Point mutations in an antibody Fv modelled against a Pseudomonas aeruginosa Hpt domain

A glutamate on the last helix of the target, an Hpt domain-containing protein from Pseudomonas aeruginosa, stood out in the starting complex because it was hydrogen bonded to the backbone of the antibody's CDR-H3 loop. Around it lay a mostly helical surface of aliphatic side chains, edged with charged residues. Nothing was measured in the laboratory: the structures were computed, and every outcome was judged from the modelled interface.

Target sequence: LNQKRLQRMGAEKIHEWLILFKQHALPLLDEIDIARASQDNEKIKRAAHQLKSSCSSLGMRSASQQCAQLEQQPLSAPLPHEEITRSVAALEAWLIRKT

Starting Fv: VH: QVQLVQSGAEVKKPGASVKVSCKASGYTLGNYFLSWVRQAPGQGLEWMGVIFHDGDTDYAQKLQGRVTMTTDTSTSTAYMELRSLRSDDTAVYYCARINWLALDVWGQGTTVTVSS VL: DIQMTQSPSSLSASVGDRVTITCRASEDIIKNVSWYQQKPGKAPKLLIYAASFLQTGVPSRFSGSGSGTDFTLTISSLQPEDFATYYCQQMLGGITFGQGTKLEIK

Structure prediction before any mutation:
Amino acid sequence: LNQKRLQRMGAEKIHEWLILFKQHALPLLDEIDIARASQDNEKIKRAAHQLKSSCSSLGMRSASQQCAQLEQQPLSAPLPHEEITRSVAALEAWLIRKT
Amino acid sequence: QVQLVQSGAEVKKPGASVKVSCKASGYTLGNYFLSWVRQAPGQGLEWMGVIFHDGDTDYAQKLQGRVTMTTDTSTSTAYMELRSLRSDDTAVYYCARINWLALDVWGQGTTVTVSS
Amino acid sequence: DIQMTQSPSSLSASVGDRVTITCRASEDIIKNVSWYQQKPGKAPKLLIYAASFLQTGVPSRFSGSGSGTDFTLTISSLQPEDFATYYCQQMLGGITFGQGTKLEIK
Repeated sequence: LNQKRLQRMGAEKIHEWLILFKQHALPLLDEIDIARASQDNEKIKRAAHQLKSSCSSLGMRSASQQCAQLEQQPLSAPLPHEEITRSVAALEAWLIRKT
Repeated sequence: QVQLVQSGAEVKKPGASVKVSCKASGYTLGNYFLSWVRQAPGQGLEWMGVIFHDGDTDYAQKLQGRVTMTTDTSTSTAYMELRSLRSDDTAVYYCARINWLALDVWGQGTTVTVSS
Repeated sequence: DIQMTQSPSSLSASVGDRVTITCRASEDIIKNVSWYQQKPGKAPKLLIYAASFLQTGVPSRFSGSGSGTDFTLTISSLQPEDFATYYCQQMLGGITFGQGTKLEIK
């Protein structure tokens, strides 16, 4: 396999995962905001658990760790929104640079 | 809400430099990448370069060596400097935010006219 | 670098028409295409990202499709405010735009 073909295979997976992540993660982040404001411990835990799984599957370790903290301390842990935004940007950079 | 506001129009002579500013509001500048795009009169859009959150840059080959893009996170402002101006650098210059592999927010544009 | 070629370069149509604009990439770009609308004197506006996803606030008469090298933007029932220039763009290995398609009143 030549190097361009290998890069294309990795780019295809990352692109697909970003699309799926946007579709699943953004509603969960909104749900966390609403649930945090209403102090709904169980809704925060469920949404954080699902976000953690999505972040792990994309290799977003820091975001996944923040989701794990939020799952454990739903009313007090820092929200993962900015870390997720930064992690998404890092994956986008990988696609944009491509050398 | 989310906005990019650019500096005003510029008139320059060939050989001079221009530095356009792009002030971000409604979001944290360092969490997204910023791209610069220009458009000569009556022409299409031309990508100039991107600045990443760590300050690293990737410039269009045509402009390599003449362009510098920077950010100042303390003022939430990005800058694009184009040197050794030529008449064919006359264009409207845009900054635009990269979000989800698209340019989702654009500045209003800055007209740069290069004439003798 | 990846070239993006739009067809047609210009198009005349009437209000109510179905309009299709195509964009071809010089190499496989998966679904890494966005579409922009630009009116004279204004900045471009994002319509479609990731080939087929509608940006928030964009009317549902706009749609996008395609993968690999061939992509389309469709306006299902043309409105007066849709007369503009349309650009496709890729973000896989640099950033490049198509040359634009000017949509005019017939």

Residues were numbered sequentially along each chain, so the positions do not follow a standard antibody scheme. In the starting model, VH W100 and L101 provided the backbone bonds to target E92, and W100 rested against target L18, F21, K22 and V88. CDR-H1 and CDR-H2 lay along the target from E82 to R97. In VL, CDR-L1 and CDR-L2 faced the stretch from target R8 to Q23, while CDR-L3 met target L95 and I96. Each trial was made from the current lead, initially the starting Fv, and compared with it.

Trial 1. The mutation was H to F at position 53 of VH, in CDR-H2, where the histidine had made no consistent contact with the target. The variant outperformed the starting Fv in silico and became the current lead. F53 packed against target R86 and A89, although VH N31 lost its hydrogen bond to target R86 and VH F33 came away from target E92. A nonpolar ring probably suited the alanine methyl group and the aliphatic stem of the arginine better than the polar imidazole had.

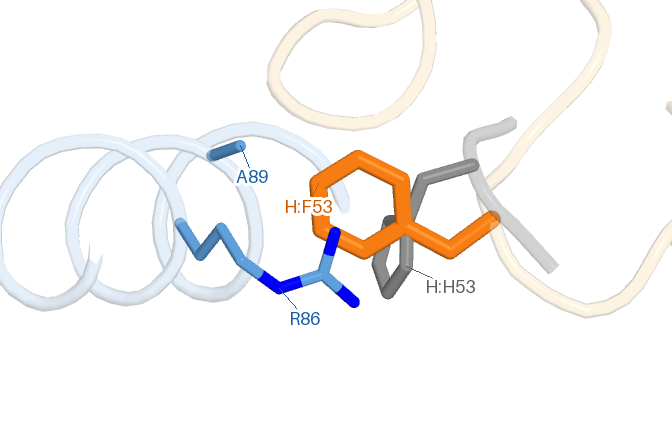
H to F at VH position 53 beside target R86 and A89, with the old side chain in gray, the new one in orange and target residues in blue. Throughout, dashed lines are the polar contacts of just the one model drawn; the text goes by what most predictions agree on, which may be fewer bonds.

Trial 2. Two mutations were made together: N to S at position 31 of VH, in CDR-H1, and Y to D at position 49 of VL, in the framework. The asparagine had lain against target R86, and the tyrosine against target K22. The variant ranked about level with the current lead, and neither mutation was kept. S31 only grazed target E82 and T85, whereas D49 formed a salt bridge with target K22. VH W100 also reached target L26, and VL I30 lost touch with target A11. The mutations may have offset each other, or each may have mattered little.

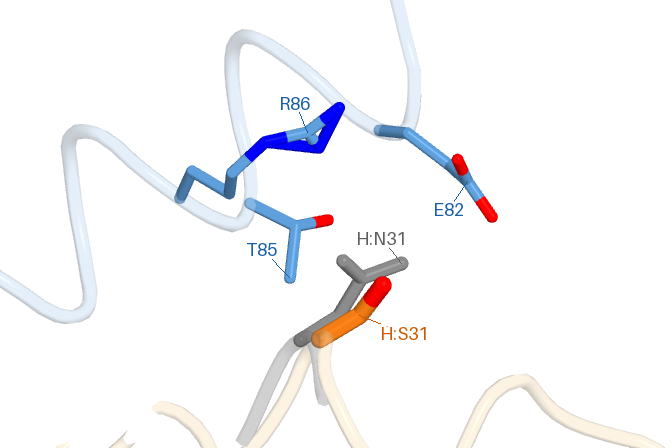
N to S at VH position 31, shown with target E82, T85 and R86.

Trial 3. In CDR-L3, the mutation was G to R at position 93 of VL. The glycine had shared a main-chain hydrogen bond with target L95. Predicted affinity decreased sharply, and the glycine was retained. R93 lacked that bond and only brushed target L95, I96 and K98. VL L92 also came away from target L95 and VL I30 from target A11, although VH N31 regained its bond to target R86. The loop may have needed the small size or backbone freedom of glycine to lie so close to the target.

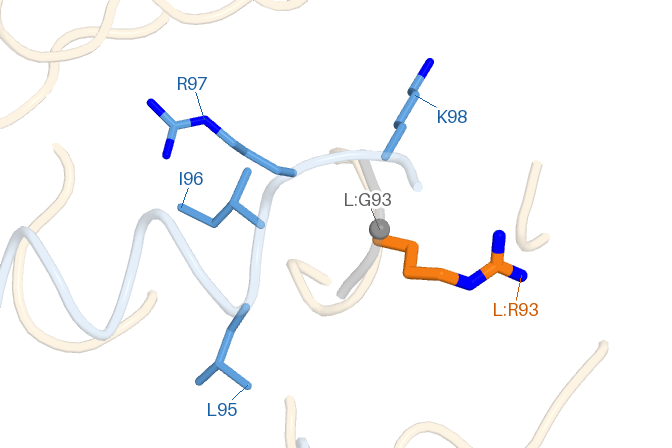
G to R at VL position 93, shown with target L95, I96, R97 and K98.

Trial 4. The next mutation was F to P at position 53 of VH, replacing the ring that lay on target R86 and A89. A large predicted loss followed, so F53 stayed. The variant could not be placed on the target with confidence, leaving no reliable contacts to interpret. Lost packing seemed an incomplete explanation, since the starting Fv had docked without a steady contact from this position. Proline may also have distorted CDR-H2 by restricting its backbone.

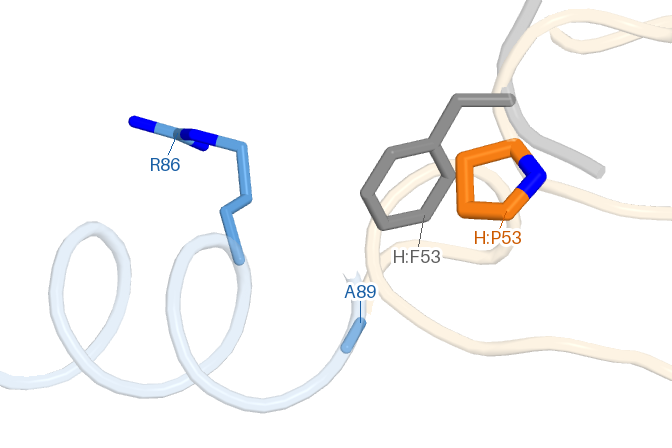
F to P at VH position 53, shown with target R86 and A89.

Trial 5. The neighbouring CDR-H2 residue was changed, F to D at position 52 of VH. This phenylalanine had covered target A93, I96 and R97. The variant ranked far lower than the current lead and was discarded. Its binding arrangement was too uncertain to interpret. Aspartate could in principle have paired with target R97, but a short, charged side chain was probably a poor cover for the nonpolar surface of target A93 and I96.

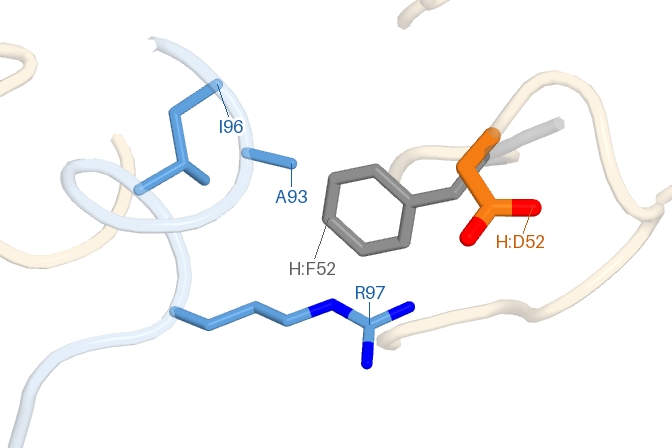
F to D at VH position 52, with the variant laid onto the earlier design's pose beside target A93, I96 and R97.

Trial 6. In CDR-H3, the mutation was N to G at position 99 of VH, where the asparagine had made only glancing contact with target E92. Predicted affinity was essentially unchanged, and the mutation was not carried forward. G99 remained at the margin of target K22 and E92. VH W100 exchanged its contact with target L18 for one with L26, VL Y49 gained a hydrogen bond to target Q23, and VL I30 lost target A11. The asparagine side chain apparently contributed little on balance.

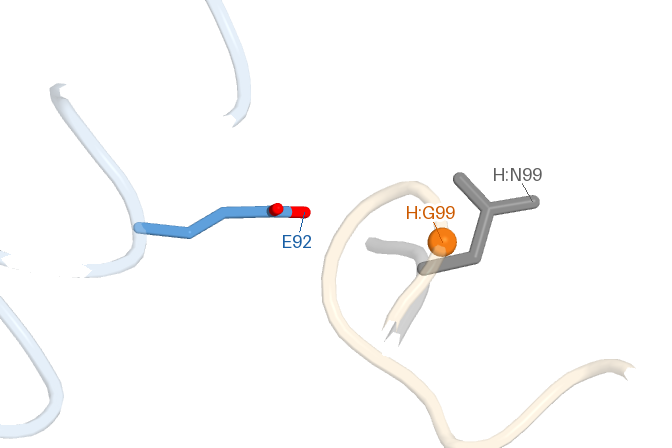
N to G at VH position 99, shown with target E92.

Trial 7. The mutation G to S at position 93 of VL placed a small side chain on the residue whose backbone had bonded to target L95. This variant underperformed the current lead by a wide margin in silico and was dropped. No dependable model of the complex emerged. Because serine had fared badly as well as arginine, length and positive charge were unlikely to be the whole problem. A loop conformation or a tight approach available only to glycine would fit both results.

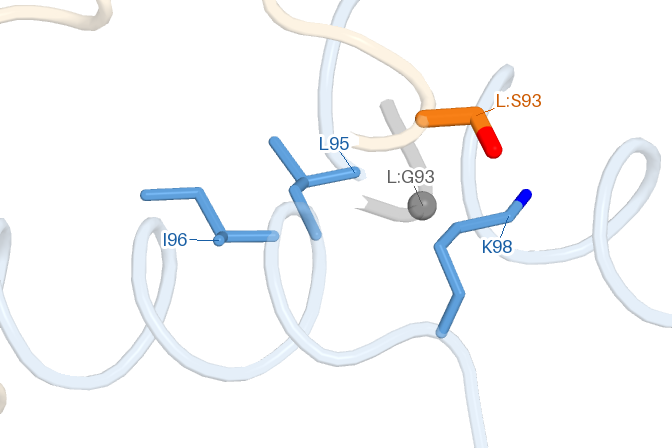
G to S at VL position 93, shown with target L95, I96 and K98.

Trial 8. The ring covering target A93, I96 and R97 was exchanged again, this time F to R at position 52 of VH. The result was a large predicted loss, and F52 was kept. The position of the variant on the target was poorly defined. Repulsion from target R97 may have contributed, but either charge had now proved costly here. The simpler inference was that this patch favored a large nonpolar side chain.

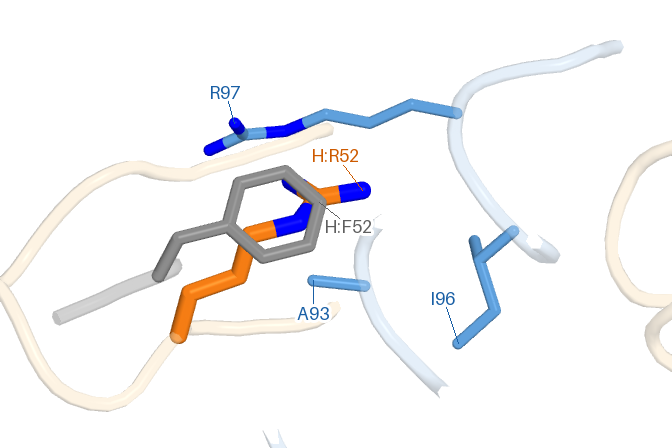
F to R at VH position 52, shown with target A93, I96 and R97.

Trial 9. In CDR-L3, the mutation was G to P at position 94 of VL. This glycine had been hydrogen bonded to target I96, backbone to backbone. The variant ranked lower and did not replace the current lead. P94 packed against target T99, the terminal residue, and the bond to target I96 was gone. Proline has no amide hydrogen to donate and also stiffens the chain, and either property could have disrupted the pairing.

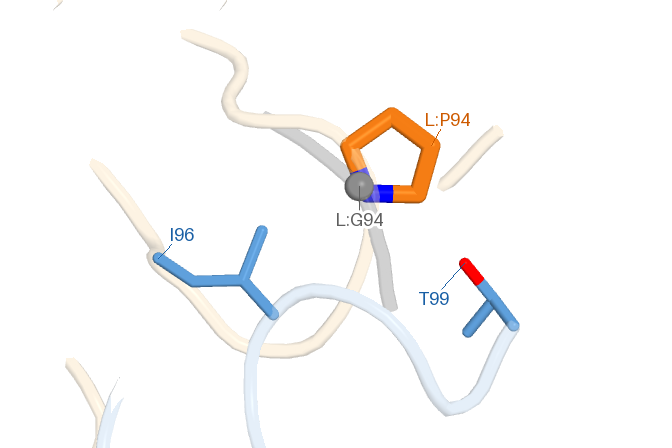
G to P at VL position 94, shown with target I96 and T99.

Trial 10. The mutation F to I at position 33 of VH, in CDR-H1, replaced a ring that had rested on target A89 and A93. Predicted affinity increased, and the variant became the current lead. I33 packed against target E92 and A93. Its neighbours also gained contacts: VH N31 recovered its hydrogen bond to target R86, VH F53 extended to target A90, and VH W100 reached target L26. Removing the bulky ring may have let the surrounding loops settle more closely on the helix.

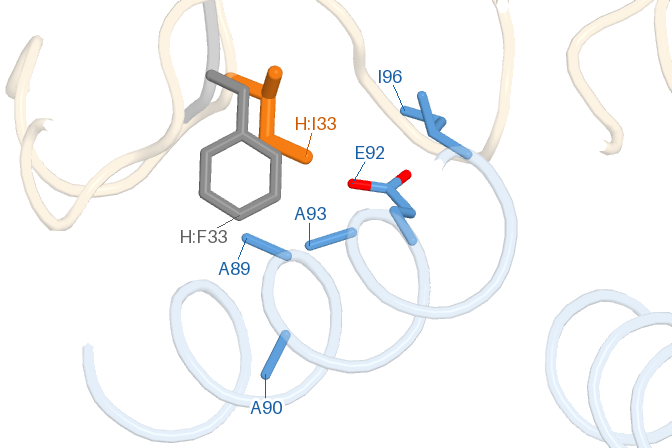
F to I at VH position 33, shown with target A89, A90, E92, A93 and I96.

Trial 11. Two VH mutations were combined: I to S at position 33 and, in CDR-H2, D to E at position 58. The isoleucine had touched target E92 and A93, while the aspartate had made no lasting target contact. The pair gave a predicted gain, and both were carried into the new current lead. S33 had no steady contact, but E58 lay against target R97 and hydrogen bonded to the backbone of target K98. The backbone of VH G30 gained a bond to target R86, VH F53 packed on that same arginine, and VH I98 packed on target I96. The extra methylene of glutamate plausibly supplied the reach to the basic tail of the target, and serine may have further relieved crowding. Neither mutation was tested alone, so the gain could not be assigned to one.

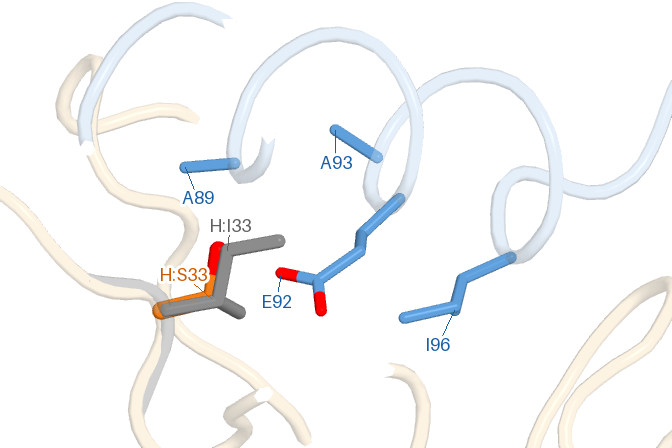
I to S at VH position 33, shown with target A89, E92, A93 and I96.

Trial 12. The mutation was Y to Q at position 49 of VL. In the current lead, this tyrosine both packed against target K22 and hydrogen bonded to it. The variant ranked much the same, and Y49 remained. Q49 preserved the hydrogen bond but not the packing. Together with the aspartate variant of trial 2, this suggested that various polar partners could serve the lysine and that the ring was dispensable.

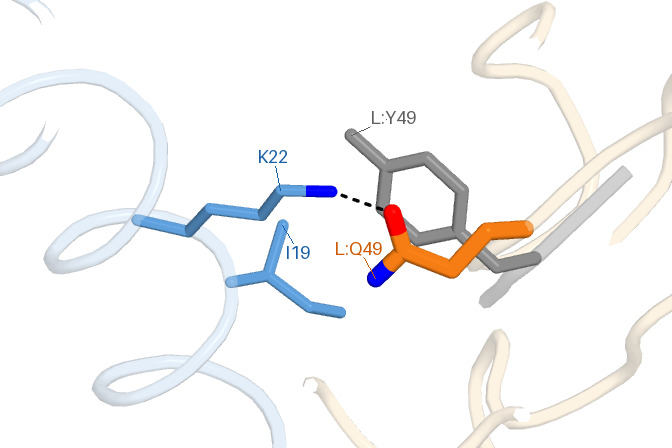
Y to Q at VL position 49, shown with target I19 and K22.

Trial 13. The glycine paired with the backbone of target I96 was changed, G to L at position 94 of VL. There was no clear predicted gain or loss, and the current lead stood. L94 kept the main-chain bond. However, VH E58 lost its bond to target K98, VL G93 lost its bond to target L95, and VL I95 came away from target I96. The contacts did not explain why these losses cost so little. The contrast with proline suggested that position 94 could accept a side chain as long as its backbone could still pair with the target.

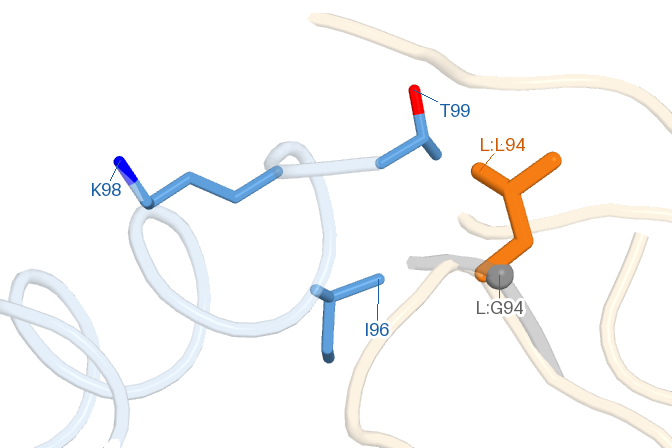
G to L at VL position 94, shown with target I96, K98 and T99.

Trial 14. Also in CDR-L3, the mutation L to F at position 92 of VL enlarged a side chain that had packed against target L95. The variant performed comparably in silico and was not adopted. F92 touched target A11, L95 and K98, and its backbone hydrogen bonded to K98. At the same time, the bond from VH E58 and the salt bridge from VL D1 to that lysine disappeared, as did the packing of VH I98 on target I96. The new contacts appeared to replace existing ones without adding to them.

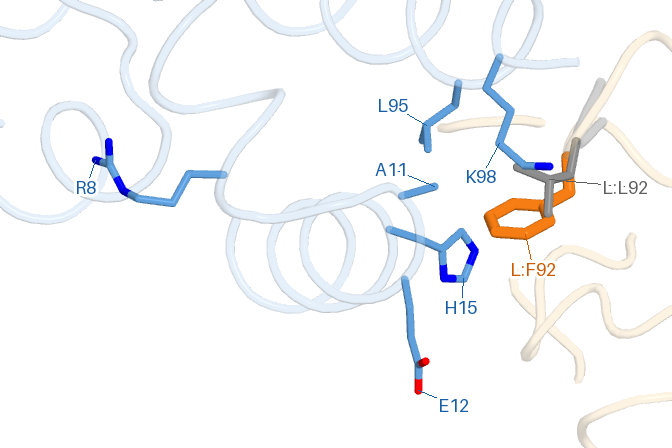
L to F at VL position 92, shown with target R8, A11, E12, H15, L95 and K98.

Trial 15. In CDR-H2, the mutation was D to E at position 54 of VH, where the aspartate had formed a salt bridge with target R97. Predicted affinity held steady, and D54 was retained. E54 made only marginal contact with the arginine. The missing bridge may have mattered little because VH D56 and E58 also engaged target R97.

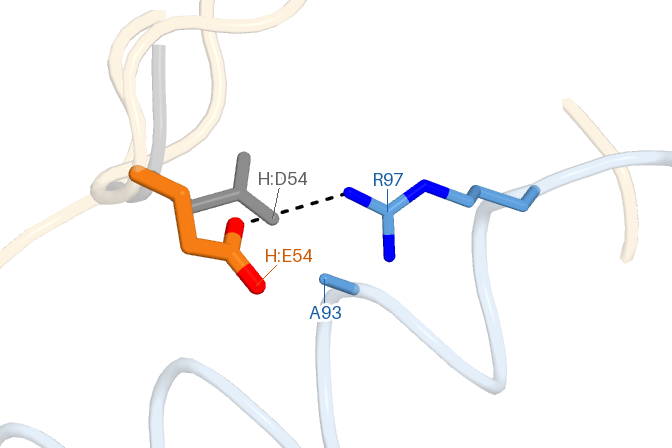
D to E at VH position 54, shown with target A93 and R97.

The best design overall was the lead from trial 11. It differed from the starting Fv only in VH, with F to S at position 33, H to F at position 53 and D to E at position 58. It ranked far higher than the start, and its interface was predicted with confidence.

Final Fv: VH: QVQLVQSGAEVKKPGASVKVSCKASGYTLGNYSLSWVRQAPGQGLEWMGVIFFDGDTEYAQKLQGRVTMTTDTSTSTAYMELRSLRSDDTAVYYCARINWLALDVWGQGTTVTVSS VL: DIQMTQSPSSLSASVGDRVTITCRASEDIIKNVSWYQQKPGKAPKLLIYAASFLQTGVPSRFSGSGSGTDFTLTISSLQPEDFATYYCQQMLGGITFGQGTKLEIK

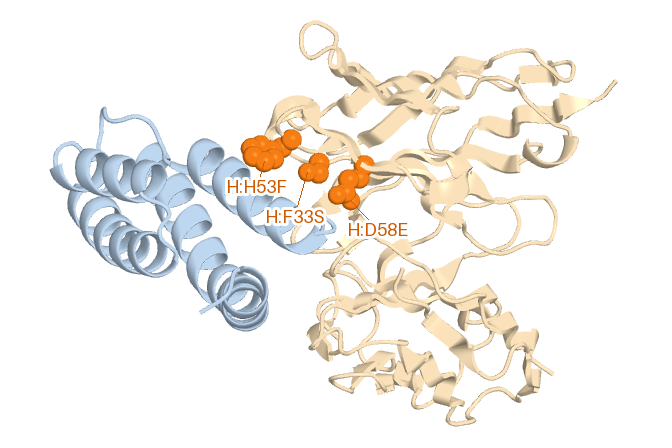
The whole final complex, with the target in pale blue, the Fv in pale orange and the side chains that differ from the start as orange spheres.

Overall, the predictions favored a binder that covered the last helix of the target with aromatic rings, VH F52 over target A93, I96 and R97, and VH F53 over target R86, A89 and A90. Beside them, a residue smaller than phenylalanine was preferred at VH position 33. Acidic side chains at VH positions 54, 56 and 58 surrounded target R97, although the salt bridge from position 54 seemed expendable. VH W100 and L101 occupied the nonpolar surface around target L18 and bonded to target E92 through their backbone, but neither was mutated, so their importance was inferred from contacts alone.

Against target L95 and I96, the predictions favored glycine at VL position 93 and a backbone able to hydrogen bond at VL position 94. VL positions 49 and 92 and VH position 99 tolerated the substitutions tried, without benefit. The changes to avoid, on this computed evidence, were a charge at VH position 52, a side chain at VL position 93, and proline at VH position 53 or VL position 94.